Point mutations in a minibinder designed against the addiction module toxin RelE

Target, RelE: MKRSGPPVFEVRLRSKRVQRELDSLQRIDHERVLNKMNALADAPTPQGCEKLRDSIYRIRVGDIRVIYLVDEDNKRIEVGAIRRRSKRTYRGIDELFR

Starting binder: QSRRRIELSPEVRARATAGMSEASQAELQRHAGRSVTIAELKARARELYRRLGISPAERQRRLNIISGLNSGRVPPPNPPEQ

The predicted pose of the binder on its target:
Amino acid sequence: MKRSGPPVFEVRLRSKRVQRELDSLQRIDHERVLNKMNALADAPTPQGCEKLRDSIYRIRVGDIRVIYLVDEDNKRIEVGAIRRRSKRTYRGIDELFR
Amino acid sequence: QSRRRIELSPEVRARATAGMSEASQAELQRHAGRSVTIAELKARARELYRRLGISPAERQRRLNIISGLNSGRVPPPNPPEQ
């Protein structure tokens, strides 16, 4: 699908750690997560996203969870974690974006 | 236990192997066929690129392309600002 004009938000990975998390996914999950992240540029809170706290959101891609921060002032989305579902996916959500 | 192997899209494959001989392109494809994750493929591609004398900057660009970055809207992460 082709869009007119630039995307509304710039989507970035917060750090090399997040890129390593992305790269650890197997082929199908990797493609699905990439597609979802690219789509956030036009719709930062898509149907099915869950607000965790403040401007931090979670979307699910199969059993993978993508946790991201929406900075509306700078029109930026920072992906802070890409992790498989578990009994506890993460602790210290604030630390993902410090 | 059978797991799906990496299959690079035609666009990614073309960019990751630009200027390489057919034999070297086939070697990268064999690495993809032996890899379960992108990280595994990247490790083997890095060694292949080094042996072929591809510059460090171009190696990194191709590795990011294999990660799916630089071919969509998500750029590679910036280095930390000092």
């Amino acid at each position: 699908m082709k869009r007119s004009g630039p995307p509304v938000f710039e989507v970035r990975l917060r750090s090399k750690r997040v890129q390593r998390e992305l790269d650890s996914l197997q082929r199908i999950d990797h493609e699905r997560v990439l597609n979802k992240m690219n789509a956030l540029a036009d719709a930062p809170t898509p149907q099915g996203c869950e607000k965790l706290r403040d401007s931090i959101y979670r979307i699910r891609v199969g059993d993978i969870r993508v946790i991201y921060l929406v900075d509306e002032d700078n029109k930026r989305i920072e992906v802070g974690a890409i992790r498989r579902r578990s009994k506890r996916t993460y602790r210290g959500i604030d630390e993902l974006f410090r | 236990q059978s797991r799906r192997r990496i299959e690079l899209s035609p666009e990614v494959r073309a960019r990751a192997t630009a200027g390489m001989s057919e034999a070297s392109q086939a070697e990268l494809q064999r690495h993809a066929g032996r890899s379960v994750t992108i990280a595994e493929l990247k490790a083997r591609a890095r060694e292949l690129y080094r042996r072929l004398g591809i510059s460090p900057a171009e190696r990194q660009r191709r590795l990011n392309i294999i990660s799916g970055l630089n071919s969509g809207r998500v750029p590679p992460p910036n280095p930390p600002e000092q």

All structures and binding effects described here were predicted by computation, and none was measured experimentally.

(1) The model suggested that glutamate in place of binder Val36 left affinity higher than before. This loop valine had rested against target Gln26, whereas glutamate only grazed Gln26 and Arg27. Binder Ile38 gained a backbone hydrogen bond with target Leu25 and packing against Arg27, and binder Ile6 reached target Ile28, although binder Asn64 lost its hydrogen bond to target Gln19. A negative charge may have suited the nearby arginine. This mutant became the parent.

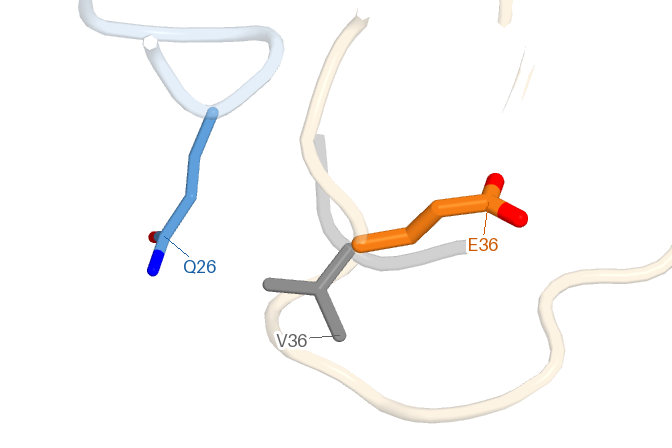
Glutamate (orange) in place of binder Val36 (gray), with target Gln26 (blue). These views use one predicted model apiece and draw its polar contacts as dashes; some don't hold up in repeat predictions, and the text doesn't count them.

(2) Tryptophan in place of binder Ser67 appeared to impair predicted binding severely. The serine, in helix 4, had hydrogen-bonded to target Asp23 and made a backbone-mediated bond with His30. The mutant could not be placed reliably on the target, plausibly because an indole ring was too large for this polar site. The parent was kept.

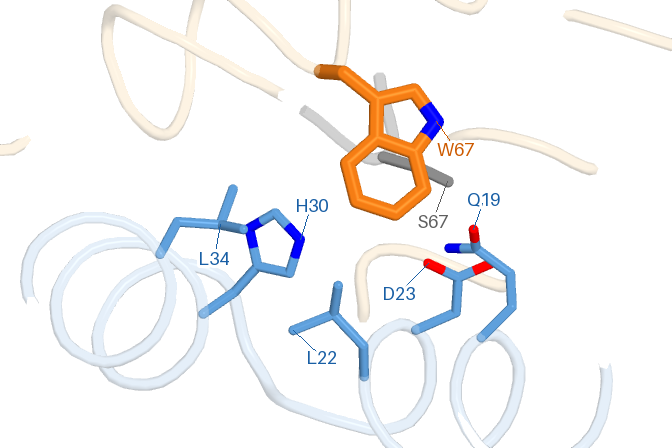
Tryptophan in place of binder Ser67, with target Gln19, Leu22, Asp23, His30 and Leu34.

(3) Glycine in place of binder Ile38 was predicted to be a major setback. From helix 3, the isoleucine had formed main-chain hydrogen bonds with target Asp23 and Leu25 and lain against Asp23, Arg27 and His30. No dependable complex emerged with glycine, which offers no side chain for packing and may also have loosened the helix. Isoleucine was retained.

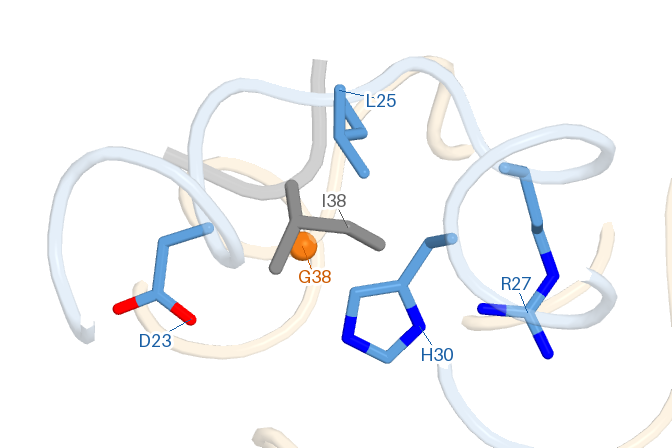
Glycine in place of binder Ile38, with target Asp23, Leu25, Arg27 and His30.

(4) Given phenylalanine in place of binder Ile38, the model expected greatly diminished binding. The binder's position was again uncertain, and the mutation was dropped. Since both removing and enlarging the side chain were costly, the surface around target Asp23 and His30 probably favored a particular size and shape over hydrophobicity alone.

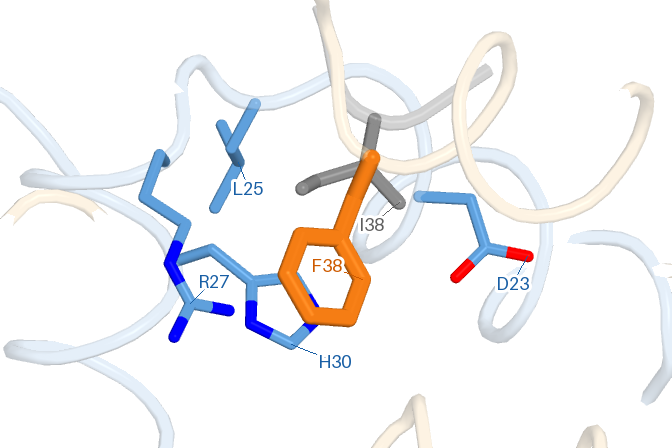
Phenylalanine in place of binder Ile38, with target Asp23, Leu25, Arg27 and His30.

(5) With histidine in place of Glu7, the binder roughly matched the parent in predicted affinity. This loop glutamate had formed a salt bridge with target Arg27 in the starting design, but in the parent it only brushed that residue, as did histidine. So marginal a contact presumably left little to lose. Glutamate was kept.

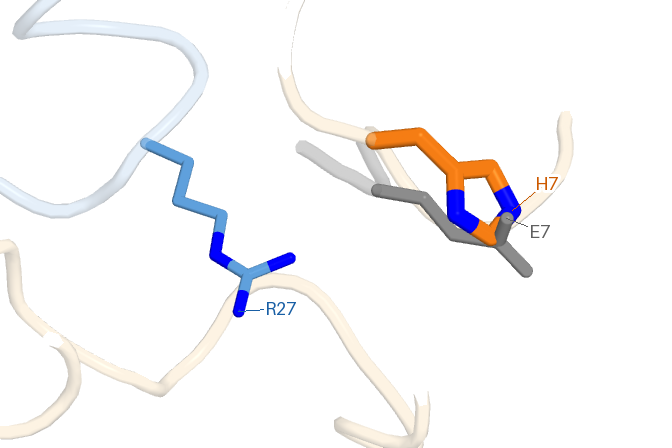
Histidine in place of binder Glu7, with target Arg27.

(6) The model indicated that tyrosine in place of binder Glu36 left affinity far lower. Glutamate had made only glancing contact with target Gln26 and Arg27, and the mutant gave no trustworthy arrangement, so the contacts did not explain the size of the loss. As uncharged valine had been tolerated, aromatic bulk was a likelier cause than loss of charge alone. The parent was unchanged.

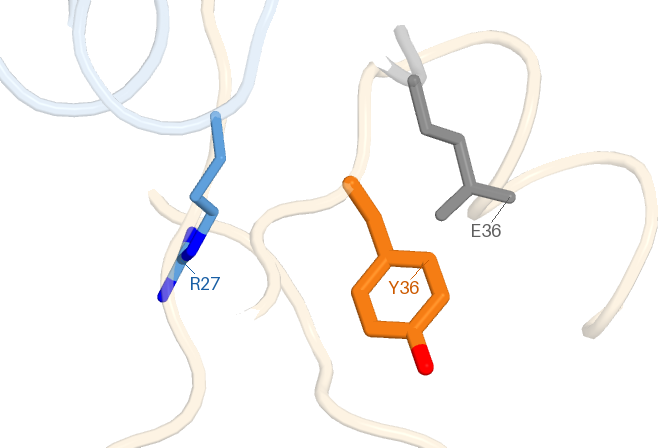
Tyrosine in place of binder Glu36, overlaid on the parent's pose, with target Arg27.

(7) Phenylalanine in place of binder Val74 appeared to have essentially no effect on computed binding. The loop valine had contacted target Leu13 and Met37, while the ring lay against Val11, Leu34 and Met37. Binder Leu69 also lost its packing with target Gln19. This hydrophobic patch seemed to accept either side chain, trading one set of contacts for another. The mutation was not carried forward.

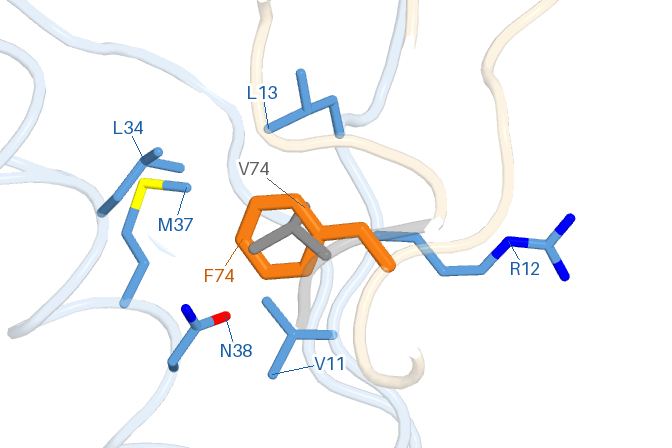
Phenylalanine in place of binder Val74, with target Val11, Arg12, Leu13, Leu34, Met37 and Asn38.

(8) Histidine in place of binder Gly68 was, by prediction, a setback. The loop glycine had skimmed target His30 and Leu34, and histidine kept only a faint contact with Leu34. The added side chain thus gained no packing and may have strained the loop. Glycine was retained.

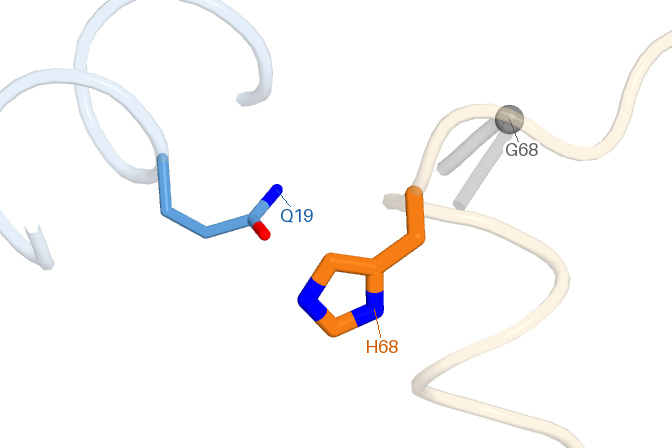
Histidine in place of binder Gly68, with the parent overlaid on the mutant's pose and target Gln19 drawn.

(9) Given lysine in place of binder Gly68, binding was expected to be sharply diminished. No well-defined complex was obtained, and the mutant was discarded. Together with the histidine result, this suggested that the position had little room for a side chain or needed a backbone conformation most accessible to glycine.

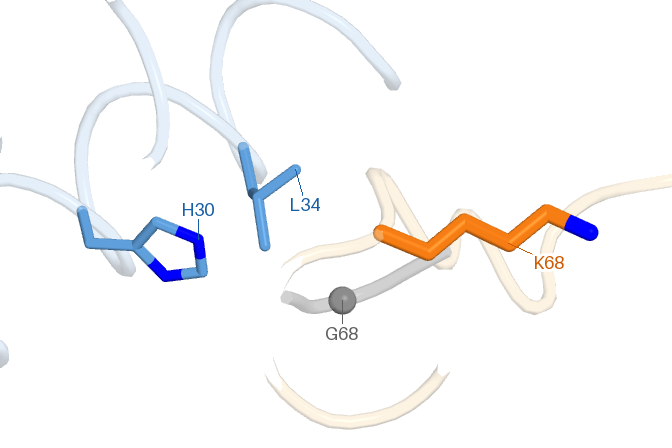
Lysine in place of binder Gly68, overlaid on the parent's pose, with target His30 and Leu34.

(10) With asparagine in place of Ala39, the modelled binder fell far short of the parent. This helix 3 alanine had sat against target Asp23 and shared a main-chain hydrogen bond with it. The mutant had no reliable placement, perhaps because a larger, polar side chain hindered the close approach of the two backbones. Alanine was kept.

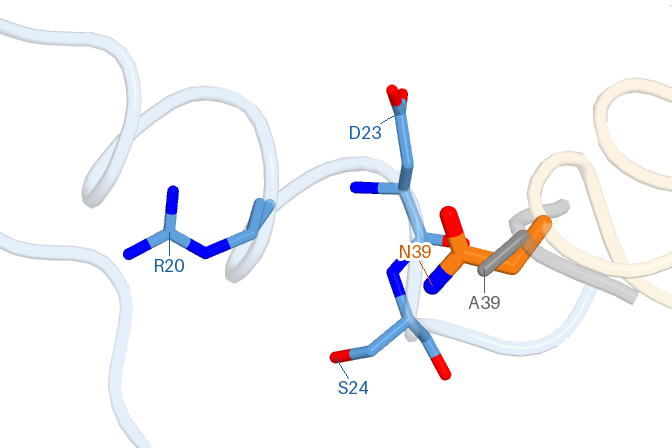
Asparagine in place of binder Ala39, with target Arg20, Asp23 and Ser24.

(11) The model suggested that lysine in place of binder Pro75 left affinity much higher. The loop proline had simply leaned on target Arg12. Lysine kept that contact and added main-chain hydrogen bonds with Val11 and Leu13 of the same target strand. Proline lacks an amide hydrogen, so its replacement probably allowed strand-like pairing, although the lysine side chain may also have contributed. Elsewhere, binder Ile6 gained a backbone hydrogen bond with target Arg27, binder Lys42 packed against target Asp23, and binder Asn64 recovered its bond to target Gln19. This mutant became the parent.

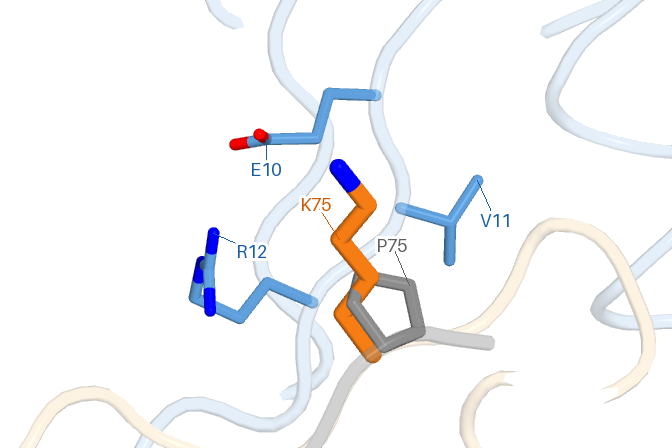
Lysine in place of binder Pro75, with target Glu10, Val11 and Arg12.

(12) Proline in place of binder Gly72 appeared to weaken predicted binding greatly. The loop glycine had lightly touched target Asn38, whereas proline grazed target Pro7. Binder Arg73 exchanged its backbone hydrogen bond with target Asn38 for packing, and binder Val74 lost its packing with target Leu13. The rigid ring probably redirected the loop at its neighbors' expense. The mutation was dropped.

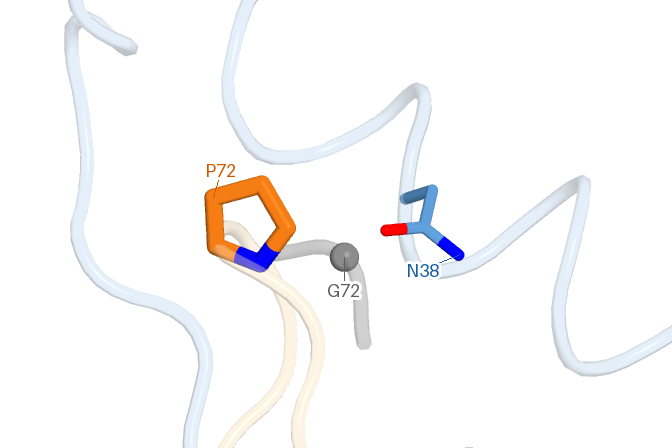
Proline in place of binder Gly72, with target Asn38.

(13) Arginine in place of binder Ala43 was predicted to be an improvement. Neither residue at this helix 3 position contacted the target consistently, so direct contacts did not explain the gain. Target Arg27 acquired a backbone hydrogen bond with binder Arg3 and a salt bridge with binder Glu7, losing the corresponding bonds with binder Ile6 and Glu36. Ile6 also left target Ile28, and binder Ser67 gained a hydrogen bond to target Gln19. The effect may therefore have been indirect. This mutant became the parent.

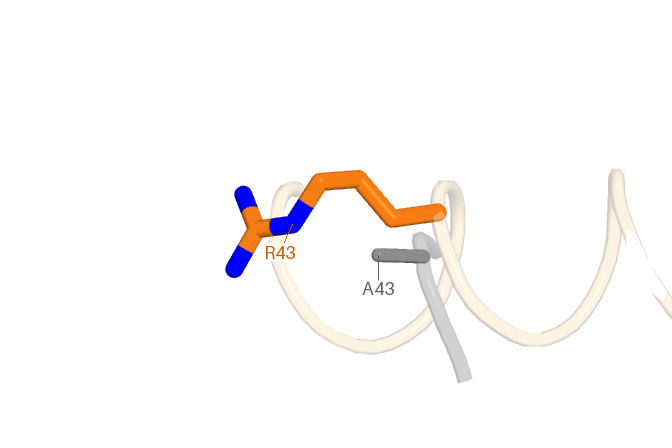
Arginine in place of binder Ala43, with no target residue near enough to be drawn.

(14) Given glutamate in place of binder Lys42, the model expected essentially unaltered binding. The helix 3 lysine had formed a salt bridge with target Asp23. Glutamate lay against that aspartate despite their like charges, and binder Ser67 lost its bond to target Gln19. The contacts did not account for this tolerance, though the salt bridge may have contributed little. Lysine was retained.

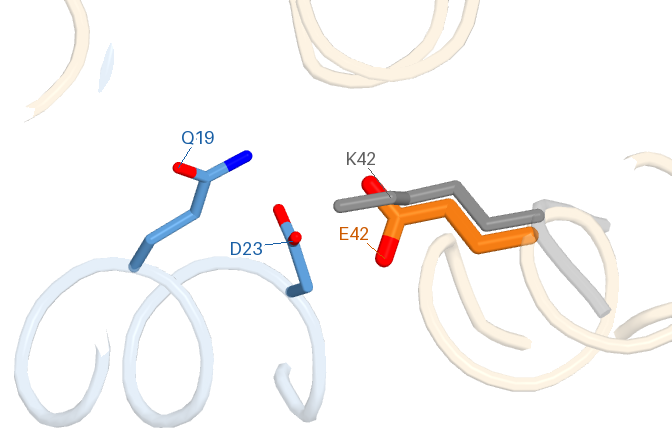
Glutamate in place of binder Lys42, with target Gln19 and Asp23.

(15) With tryptophan in place of Pro77, the binder was predicted to underperform the parent. The loop proline had nestled among target Leu13, Ser15, Lys16 and Gln19. Tryptophan instead covered Arg14, Ser15 and Lys16, with a backbone hydrogen bond to Gln19. Binder Asn78 lost its hydrogen bond and packing with target Arg12, and binder Ser67 its bond to target Gln19. The new contacts apparently did not repay these losses, and the parent was kept.

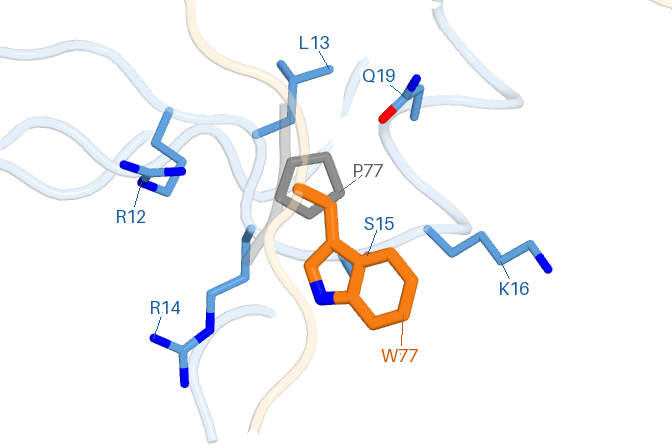
Tryptophan in place of binder Pro77, with target Arg12, Leu13, Arg14, Ser15, Lys16 and Gln19.

(16) The model indicated that isoleucine in place of binder Ser67 left affinity far lower. Serine's hydrogen bonds with target Gln19, Asp23 and His30 gave way to faint contacts with these residues and Leu34. Binder Asn64 also lost its bond to target Gln19, target Arg27 switched partners from binder Arg3 and Glu7 to Ala32 and Ser35, and binder Thr37 reached target Leu25. As with tryptophan, a bulkier side chain lacking the hydroxyl seemed ill suited to this polar site. Serine was retained.

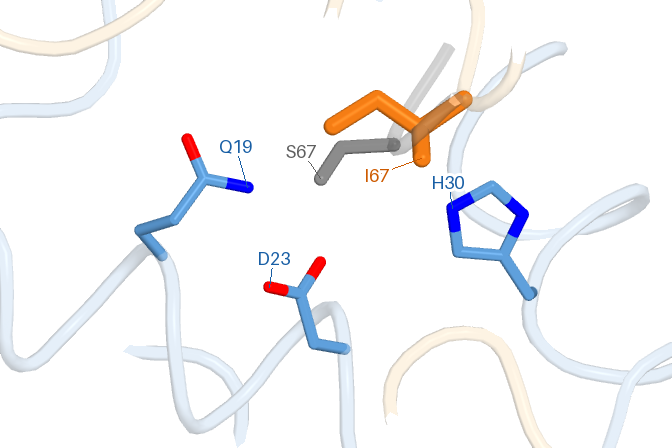
Isoleucine in place of binder Ser67, with target Gln19, Asp23 and His30.

(17) Leucine in place of binder Pro77 appeared to impair computed binding severely. Of proline's packing partners, only target Ser15 remained. Target Gln19 lost its hydrogen bond with binder Ser67 and its packing with binder Leu69, and binder Asn78 lost its bond to target Arg12. Both replacements at this position suggested that proline's compact ring fitted the surface and held the loop in shape. The mutation was dropped.

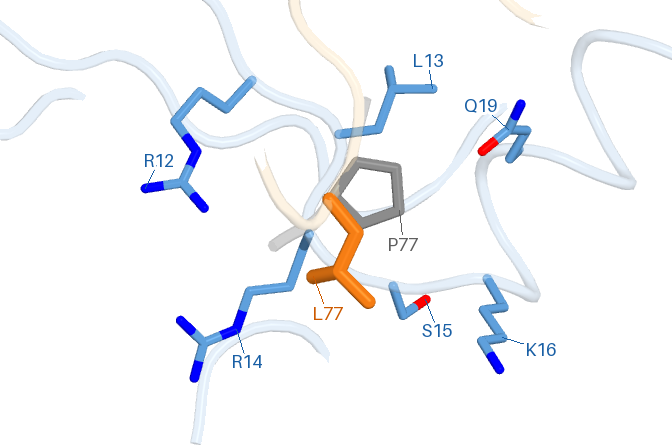
Leucine in place of binder Pro77, with target Arg12, Leu13, Arg14, Ser15, Lys16 and Gln19.

The best design was mutant 13, carrying glutamate in place of Val36, arginine in place of Ala43 and lysine in place of Pro75. It was predicted to bind far better than the starting binder, and its interface was modelled with confidence.

Final binder: QSRRRIELSPEVRARATAGMSEASQAELQRHAGRSETIAELKRRARELYRRLGISPAERQRRLNIISGLNSGRVKPPNPPEQ

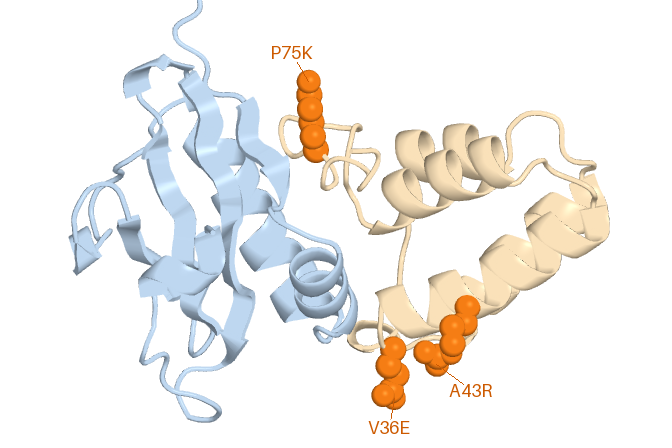
The final complex, with the target in pale blue, the binder in pale orange and the side chains that differ from the start as orange spheres.

Around target Gln19, Asp23 and His30, the predictions favored a close fit: a branched aliphatic isoleucine at binder position 38, a small alanine at 39, a serine hydroxyl at 67 and glycine at 68. Every larger residue tried at these positions lowered predicted affinity. Nearby, glutamate was preferred and tyrosine strongly disfavored at binder position 36, and arginine helped at 43 without a steady contact. The charges at binder positions 7 and 42 seemed to matter little.

Along the target strand from Glu10 to Leu13, the predictions favored a residue at binder position 75 whose backbone could pair with the strand. Lysine did so, and in the final model also formed a salt bridge with target Glu10, despite lying near the like charge of Arg12. Binder position 74 accepted either hydrophobic residue tried against the patch around target Met37. Proline was best avoided at binder positions 72, where flexible glycine was preferred, and 75, but was favored over larger hydrophobic residues at 77.